# Reshaping a minibinder against FliS

The target was the flagellar secretion chaperone FliS from Cellvibrionaceae.

Target sequence: MFYGSGSAAAQYQRNNSYSALDASPHKLISLLMGGALDRLAKAKGHAERGEHEQRSRFIGKATEMIDCLRESLDHKHNPDMTRDLEQLYDYMTFRLFSANAENSPAMIEEVYSLLHGIYAAWQEIEA

Starting binder sequence: MKIIILILYILYKFGEMDKEEVKKVLKKEKFSDKIIKKVIEDLEEFEDEGISFDEIKKKVEKYLK

The predicted pose of the binder on its target:
Amino acid sequence: MFYGSGSAAAQYQRNNSYSALDASPHKLISLLMGGALDRLAKAKGHAERGEHEQRSRFIGKATEMIDCLRESLDHKHNPDMTRDLEQLYDYMTFRLFSANAENSPAMIEEVYSLLHGIYAAWQEIEA
Amino acid sequence: MKIIILILYILYKFGEMDKEEVKKVLKKEKFSDKIIKKVIEDLEEFEDEGISFDEIKKKVEKYLK
Repeated sequence: MFYGSGSAAAQYQRNNSYSALDASPHKLISLLMGGALDRLAKAKGHAERGEHEQRSRFIGKATEMIDCLRESLDHKHNPDMTRDLEQLYDYMTFRLFSANAENSPAMIEEVYSLLHGIYAAWQEIEA
Repeated sequence: MKIIILILYILYKFGEMDKEEVKKVLKKEKFSDKIIKKVIEDLEEFEDEGISFDEIKKKVEKYLK
């Protein structure tokens, strides 16, 4: 019945978004991944030096950032791939909990490598 | 749009963005001045690493209506 009104509003919003280039959701996700990777590297170093309080502190920070990445997944648009990523993020936070309990730099490195792989693939999507 | 605010809160909480960078992102994403002001007020209430992820999620949920 009213074919034109909805599409005009959608076009108006999209045209306005061209003025805000560096603030893309893609960039924000990149910042989250990079921040988590940095905390994992610091946690591994602290674990290697026996600095248990600092190891736990940086593992906690990385865990919250990975939880945010998990919450950022959009299950409506690609549910199979999103489910695989969700399971991988869940594994990472479980593994970091174990790494902290066992004081294992190797487990921290494992999570770092997994997240770095996701990060590299994410950067390849950059348009 | 609510997920962007959650990401910004976490990035601010861990020092990856400051208040001006958050404001700039919100303006570029076309959030209203009302919402931007409220988000900045929320950031000012944060203590470093003292606010939990669940508390941040609760604040973000308020922007759904």

All structures and changes in binding described here were computed, not measured.

## The second helix and the loops

The first variant carried E29Q+K30G+L64F, and the predicted verdict for binding was essentially no change. Binder E29, in the second helix, had only grazed target A23 and P25, whereas glutamine, whose amide can donate a hydrogen bond, formed one to the backbone of A23. Binder positions 30 and 64 made no lasting contact before or after. The new bond brought no net benefit in this combination, so the starting design remained the template, the best design so far and the basis for the next variant.

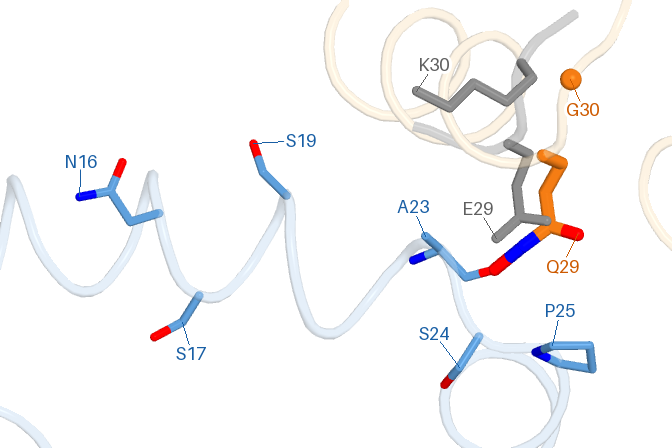
E29Q and K30G are shown near target A23, S24 and P25, with old side chains in gray, new ones in orange and target residues in blue. Throughout, dashed lines are the polar contacts of just the one model drawn; the description keeps to bonds found in a majority of the models.

Against the template, the I4V+M17R+E49Y variant lost heavily on predicted affinity. Binder I4 in the first helix and M17 in the following loop had both brushed target L28, while E49 had no steady contact. The variant could not be placed reliably on FliS and was dropped. A charged arginine may have been unwelcome beside the leucine, but such light contacts explain little of so large a loss.

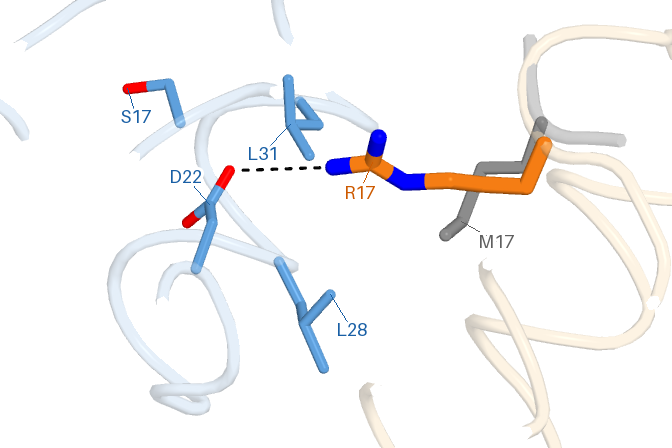
M17R is shown with target S17, D22, L28 and L31.

## The first helix and the surrounding bundle

In the F14Y+E16Q variant, the modelled bond with the target was far weaker than in the template. Binder F14, at the end of the first helix, had rested against target K61, E64 and M65 while its backbone hydrogen-bonded to R39. Binder E16 had formed a salt bridge with that same arginine. The mutations added a hydroxyl to the ring and removed the bridging charge, and no trustworthy binding arrangement emerged. This variant alone could not separate the two effects.

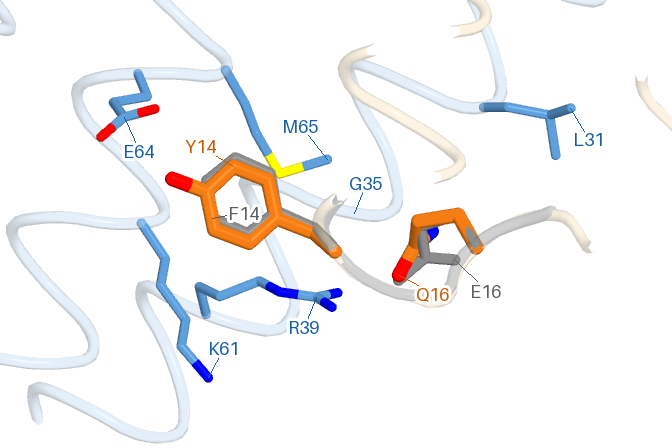
F14Y+E16Q is laid onto the earlier design's pose, near target R39, K61, E64 and M65.

The model suggested that I36T left affinity for the target about where it was. This third-helix position had no steady contact with FliS as either isoleucine or the smaller, more polar threonine, which fits the neutral result. The mutation was not kept.

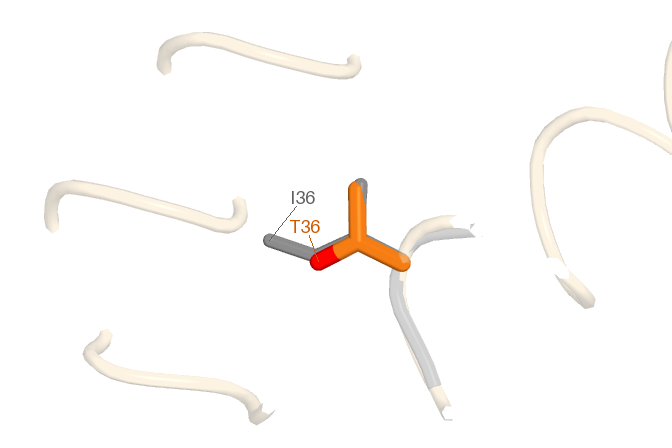
I36T is shown with the old binder laid onto the new pose and no target residue close enough to draw.

The F14L+E29F+F53N variant was predicted to bind the target worse. Binder L14 kept the backbone bond to target R39 and the packing against K61 and M65, but no longer reached E64. In the binder's fourth helix, F53 had covered target D67 and C68; asparagine instead touched E64 and hydrogen-bonded to its backbone. Meanwhile, binder F29 spread over target A23, S24, P25 and L28.

Other contacts shifted too: binder I4 gained packing against target L28 as binder L8 lost it, and binder I10 let go of target L32. The new ring apparently did not make up for the two removed, and the template stood.

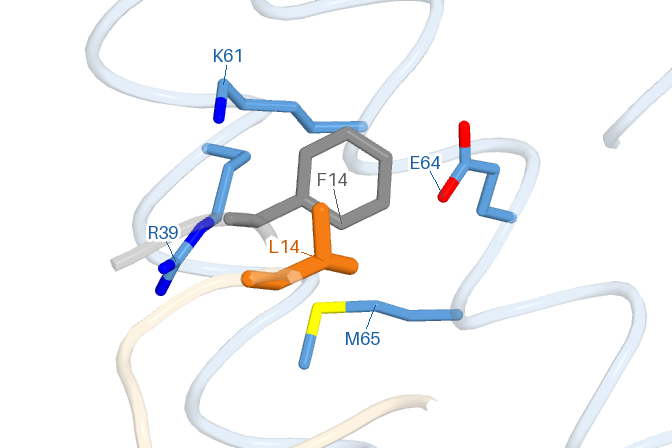
F14L is shown with target R39, K61, E64 and M65.

When F14R was introduced alone, the predicted verdict for binding was severe impairment. The phenyl ring that had lain against target K61, E64 and M65 became a long, positively charged side chain, and the binder no longer had a well-defined placement. Although target E64 offered an opposite charge, the nearby K61 and R39 plausibly repelled the arginine.

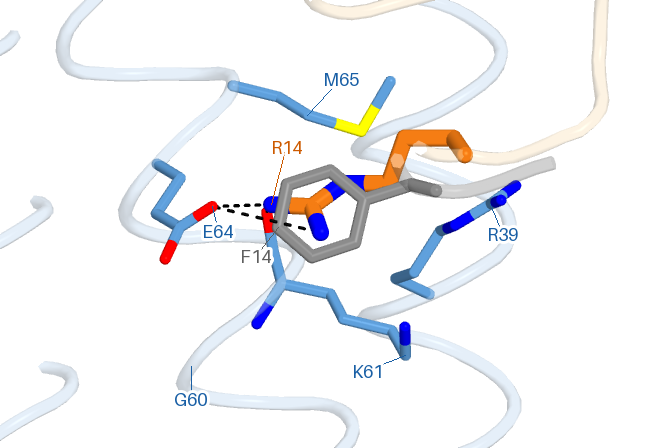
F14R is shown with target R39, G60, K61, E64 and M65.

Against the template, the I7K+L8V+V25E variant lost by a wide margin on computed affinity. All three original side chains had leaned on target L28, with binder I7 also reaching target L32 and C68, and binder V25 reaching target A23. No dependable complex was found for the variant. Burying a charge means stripping away its water, so placing lysine and glutamate against this nonpolar patch was a likely cause, though no mutation was tested separately.

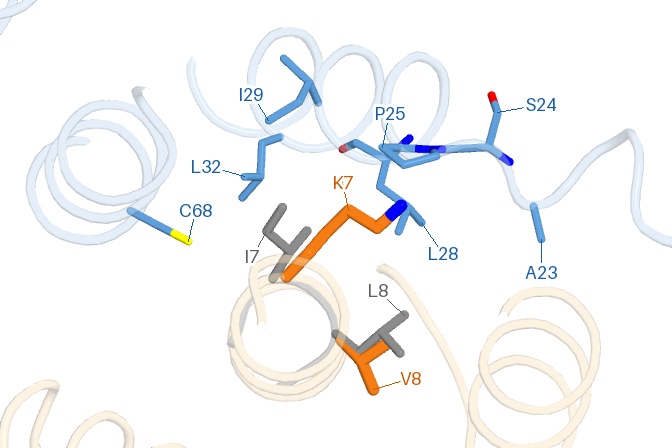
I7K and L8V are laid onto the earlier design's pose, near target P25, L28, L32 and C68.

In the I10V+F14I variant, the bond with the target was predicted to be weaker than in the template. Binder V10 still met target L32, M65 and C68, as isoleucine had. Binder I14 kept its backbone bond to target R39 and lay against R39 and M65, but lacked the ring's contacts with K61 and E64. Both replacements were smaller than the originals and may have filled the interface less completely.

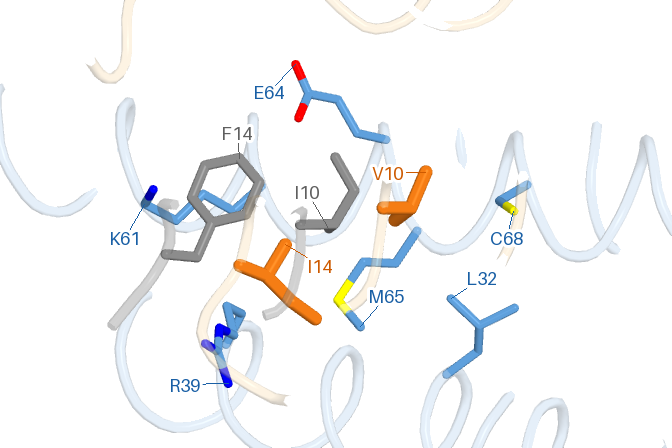
I10V+F14I is shown with target L32, R39, K61, E64, M65 and C68.

The model suggested that F14Y by itself left affinity far lower than before. Where phenylalanine had fitted against target K61, E64 and M65, tyrosine gave no convincing docked structure. Its hydroxyl may have lacked either room or a hydrogen-bonding partner. This mutation was thus sufficient for a loss like that of F14Y+E16Q, leaving the effect of E16Q unknown. The starting design was still the template.

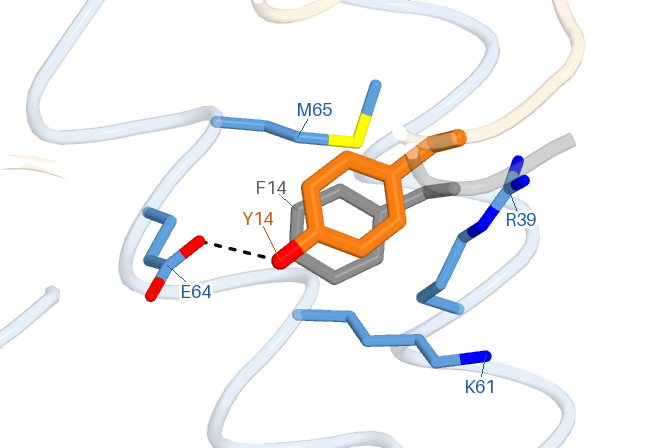
F14Y is shown with target R39, K61, E64 and M65.

## The edges of the interface

The I3Y+K28W variant was expected to bind the target better, and it became the template. Near the start of the first helix, binder Y3 lay against target E71 and S72, just as I3 had. In the second helix, binder K28 had skimmed target D22 and A23, and tryptophan skimmed only A23. Tyrosine's broad ring and polar tip may suit a glutamate and a serine better than isoleucine does, but the nearly unchanged contacts did not reveal which mutation helped.

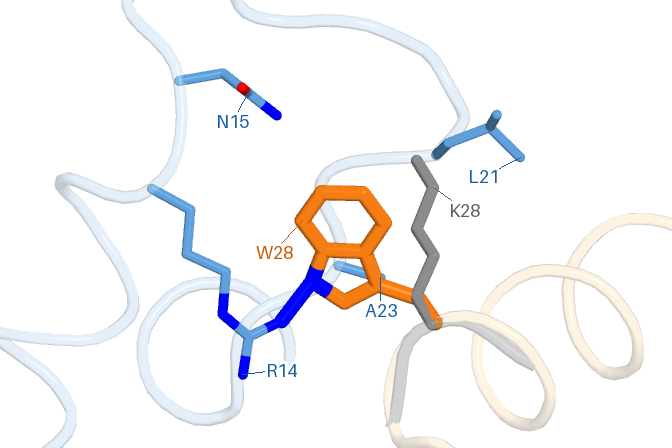
K28W is shown near target R14, N15, L21 and A23, with the old binder laid onto the new pose.

With I4L+K57D introduced, the computed verdict for binding was a large impairment. Binder I4 had been in only glancing contact with target P25 and L28, but K57, in the binder's fourth helix, had formed a salt bridge with target E71. The variant could not be positioned with any certainty. Aspartate would have turned that attraction into repulsion, the more obvious explanation, although the altered branching at position 4 could also have contributed.

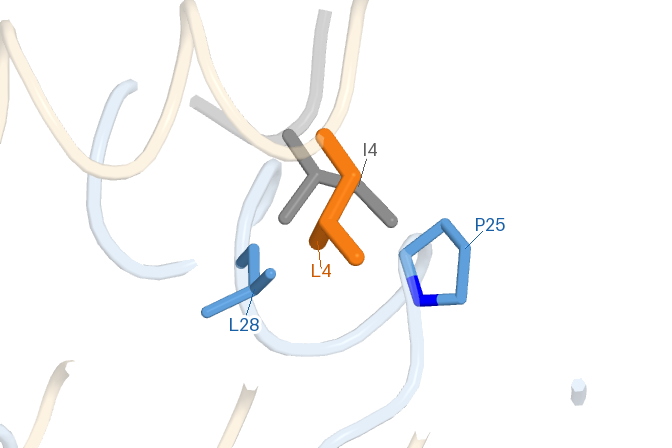
I4L is shown with target P25 and L28.

Against the template, the E16M+K24M+F53N variant lost badly on predicted affinity. Binder position 16 traded its salt bridge with target R39 for packing against G35 and M65. Binder N53 touched only target E64, where the ring had also covered D67 and C68. Binder M24 reached target Y18 and binder K57 gained a salt bridge with target D67, but these additions seemingly could not replace the lost charge pair and aromatic surface. The template stayed in place.

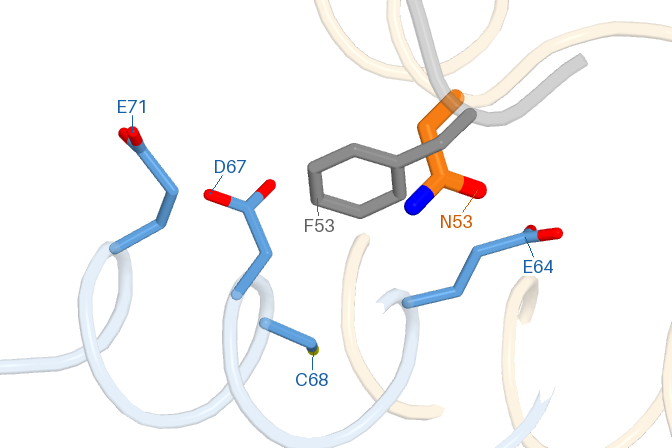
F53N is shown with target E64, D67, C68 and E71.

## The site around target R39 and E64, and the binder's ends

In the F14Q+M17L+W28K variant, the modelled bond with the target was far stronger than in the template. Binder Q14 preserved the backbone bond to target R39 and the packing against K61 and M65, while adding hydrogen bonds to R39, E64 and the backbone of K61. An uncharged amide can both donate and accept hydrogen bonds, which probably suited this site of mixed charge.

Binder I10 and K13 also settled against target E64. The restored binder K28 formed a salt bridge with target D22, whereas binder L17 merely grazed target L31. Glutamine made the most conspicuous new contacts, but the gain belonged to the three mutations together, and all were carried forward.

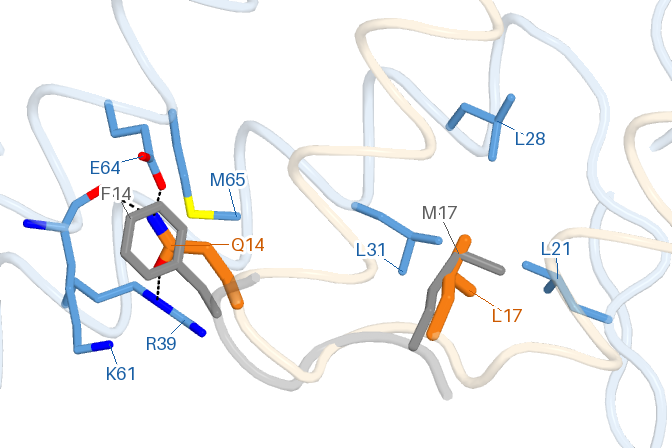
F14Q and M17L are shown with target L28, L31, R39, K61, E64 and M65.

The model suggested that Y63V left affinity for the target higher than before. Neither tyrosine nor valine at this position, near the end of the binder's fourth helix, held any lasting contact with FliS, so the contacts did not explain the gain. An indirect effect on the helical bundle was possible. V63 joined the template.

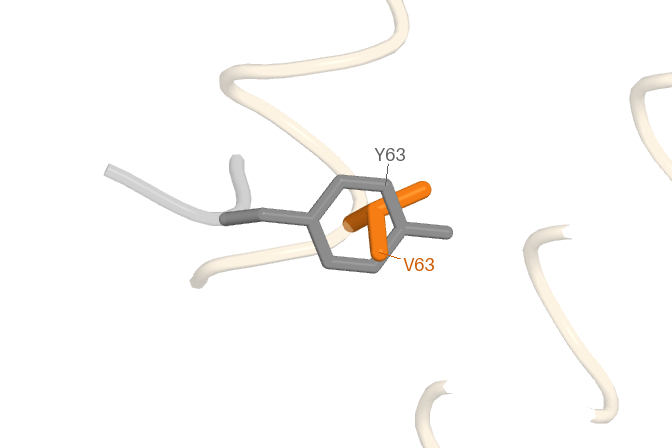
Y63V is shown with the old binder laid onto the new pose and no target residue within drawing range.

The K13R+Q14D variant was predicted to bind the target much worse. Binder R13 retained the salt bridge with target E64 but not lysine's packing against it. Binder D14 kept only its backbone bond to target R39 and its contact with M65, losing glutamine's other hydrogen bonds. Binder F53 and K57 also stopped packing against target E71. Aspartate is shorter than glutamine, lacks its donor group and carries the same charge as target E64, any of which could have hurt.

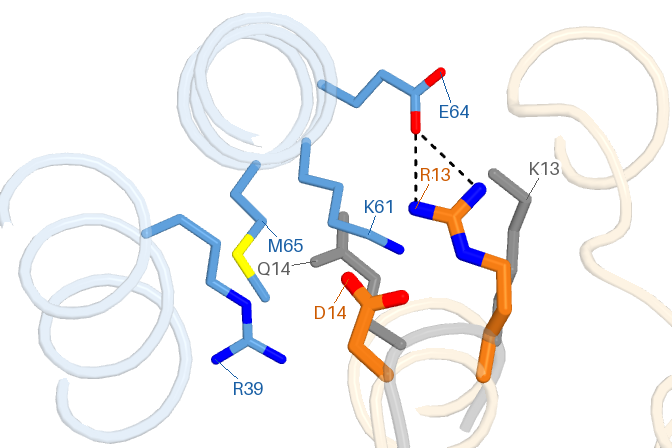
K13R+Q14D is shown with target R39, K61, E64 and M65.

When M1D+Y3I+Q14F was introduced, the predicted verdict for binding was a steep decline. Binder position 1 had no steady contact either way, and the other two mutations restored starting residues. Binder I3 touched target S72 but not E71. Binder F14 packed against target K61, E64 and M65, but could make no side-chain hydrogen bonds, and binder I10 and K13 lost their packing against target E64. This supported keeping Y3 and Q14, without showing how much each contributed.

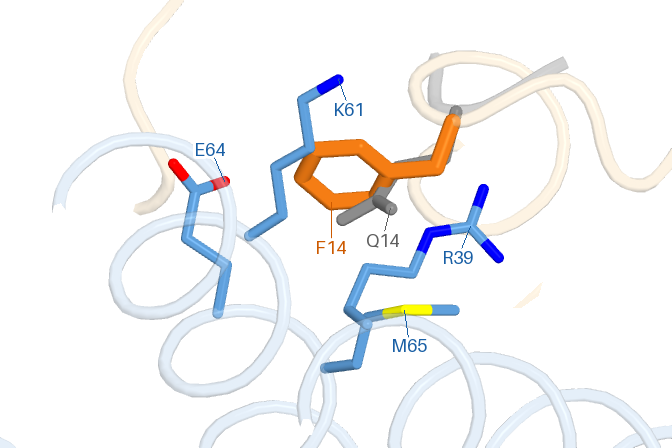
Q14F is shown with target R39, K61, E64 and M65.

## The flanks near target A23 and E71

Against the template, the L8A+K28Q variant roughly tied on computed affinity. Shortening binder L8 to alanine removed only a faint contact with target L28. In this template, binder K28 rested on target A23 and no longer bridged to D22; glutamine kept that contact and added a hydrogen bond to the A23 backbone. As with E29Q, a bond to this backbone came with no net gain, and neither mutation was kept.

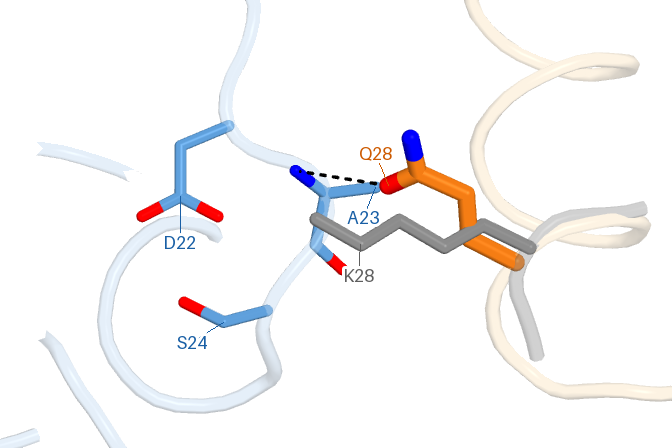
K28Q is shown with target D22, A23 and S24.

In the L6F+F53R variant, the bond with the target was expected to be weaker than in the template. Binder F6, in the first helix, met target C68 and E71 as leucine had. Binder R53 formed salt bridges with target D67 and E71, but gave up the ring's packing against C68 and E71. Salt bridges near solvent often yield little and may not have repaid that loss, though the extra bulk at position 6 could also have mattered. The variant was set aside.

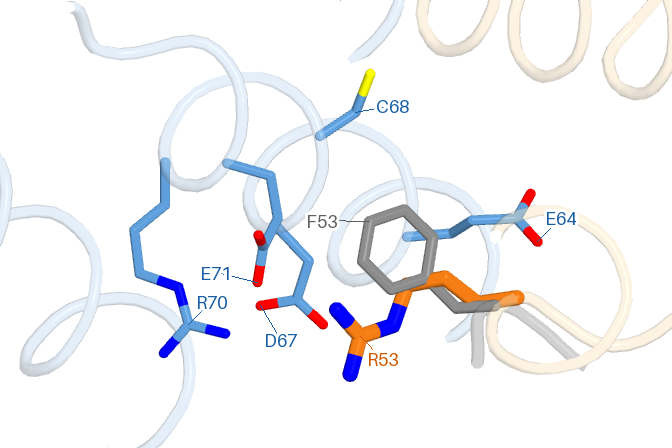
F53R is shown with target E64, D67, C68, R70 and E71.

## The interface as a whole

The best design overall carried I3Y+F14Q+M17L+Y63V. It was predicted to bind far better than the starting design, with a confidently modelled interface.

Final binder sequence: MKYIILILYILYKQGELDKEEVKKVLKKEKFSDKIIKKVIEDLEEFEDEGISFDEIKKKVEKVLK

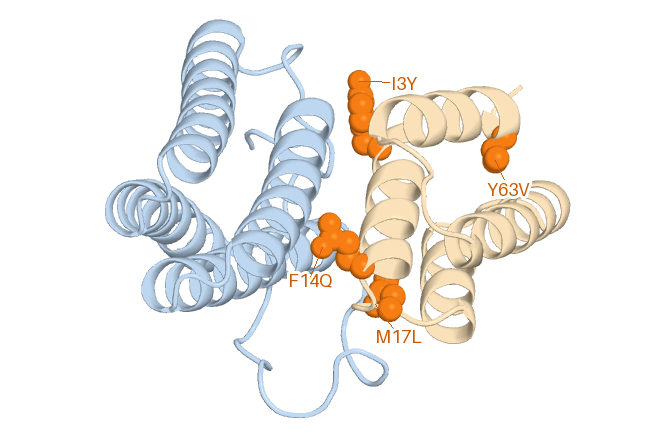
The whole final complex is shown with the target in pale blue, the binder in pale orange and the side chains that differ from the start as orange spheres.

The predictions favored a first helix with a nonpolar face, with binder L6, I7, I10 and L11 covering target L28, L31, L32, M65 and C68. At binder position 14, they favored designs with glutamine, which could pack while hydrogen-bonding to target R39, K61 and E64. The best design also placed aromatic side chains at binder positions 3 and 53, along the target stretch from D67 to S72. Complementary charges completed the interface: binder K13 with target E64, binder E16 with target R39, and binder K57 with target E71. Valine was preferred to tyrosine at binder position 63 for no evident structural reason.

The clearest things to avoid were tyrosine and arginine at binder position 14, each of which alone sharply lowered predicted affinity. With less certainty, because the mutations came in groups, the predictions also disfavored aspartate or branched aliphatic residues there, charges at positions 7 and 25, replacement of the ring at 53, and loss of the matching charges at 16 and 57. Overall, they favored adding polar contacts where the existing packing was preserved.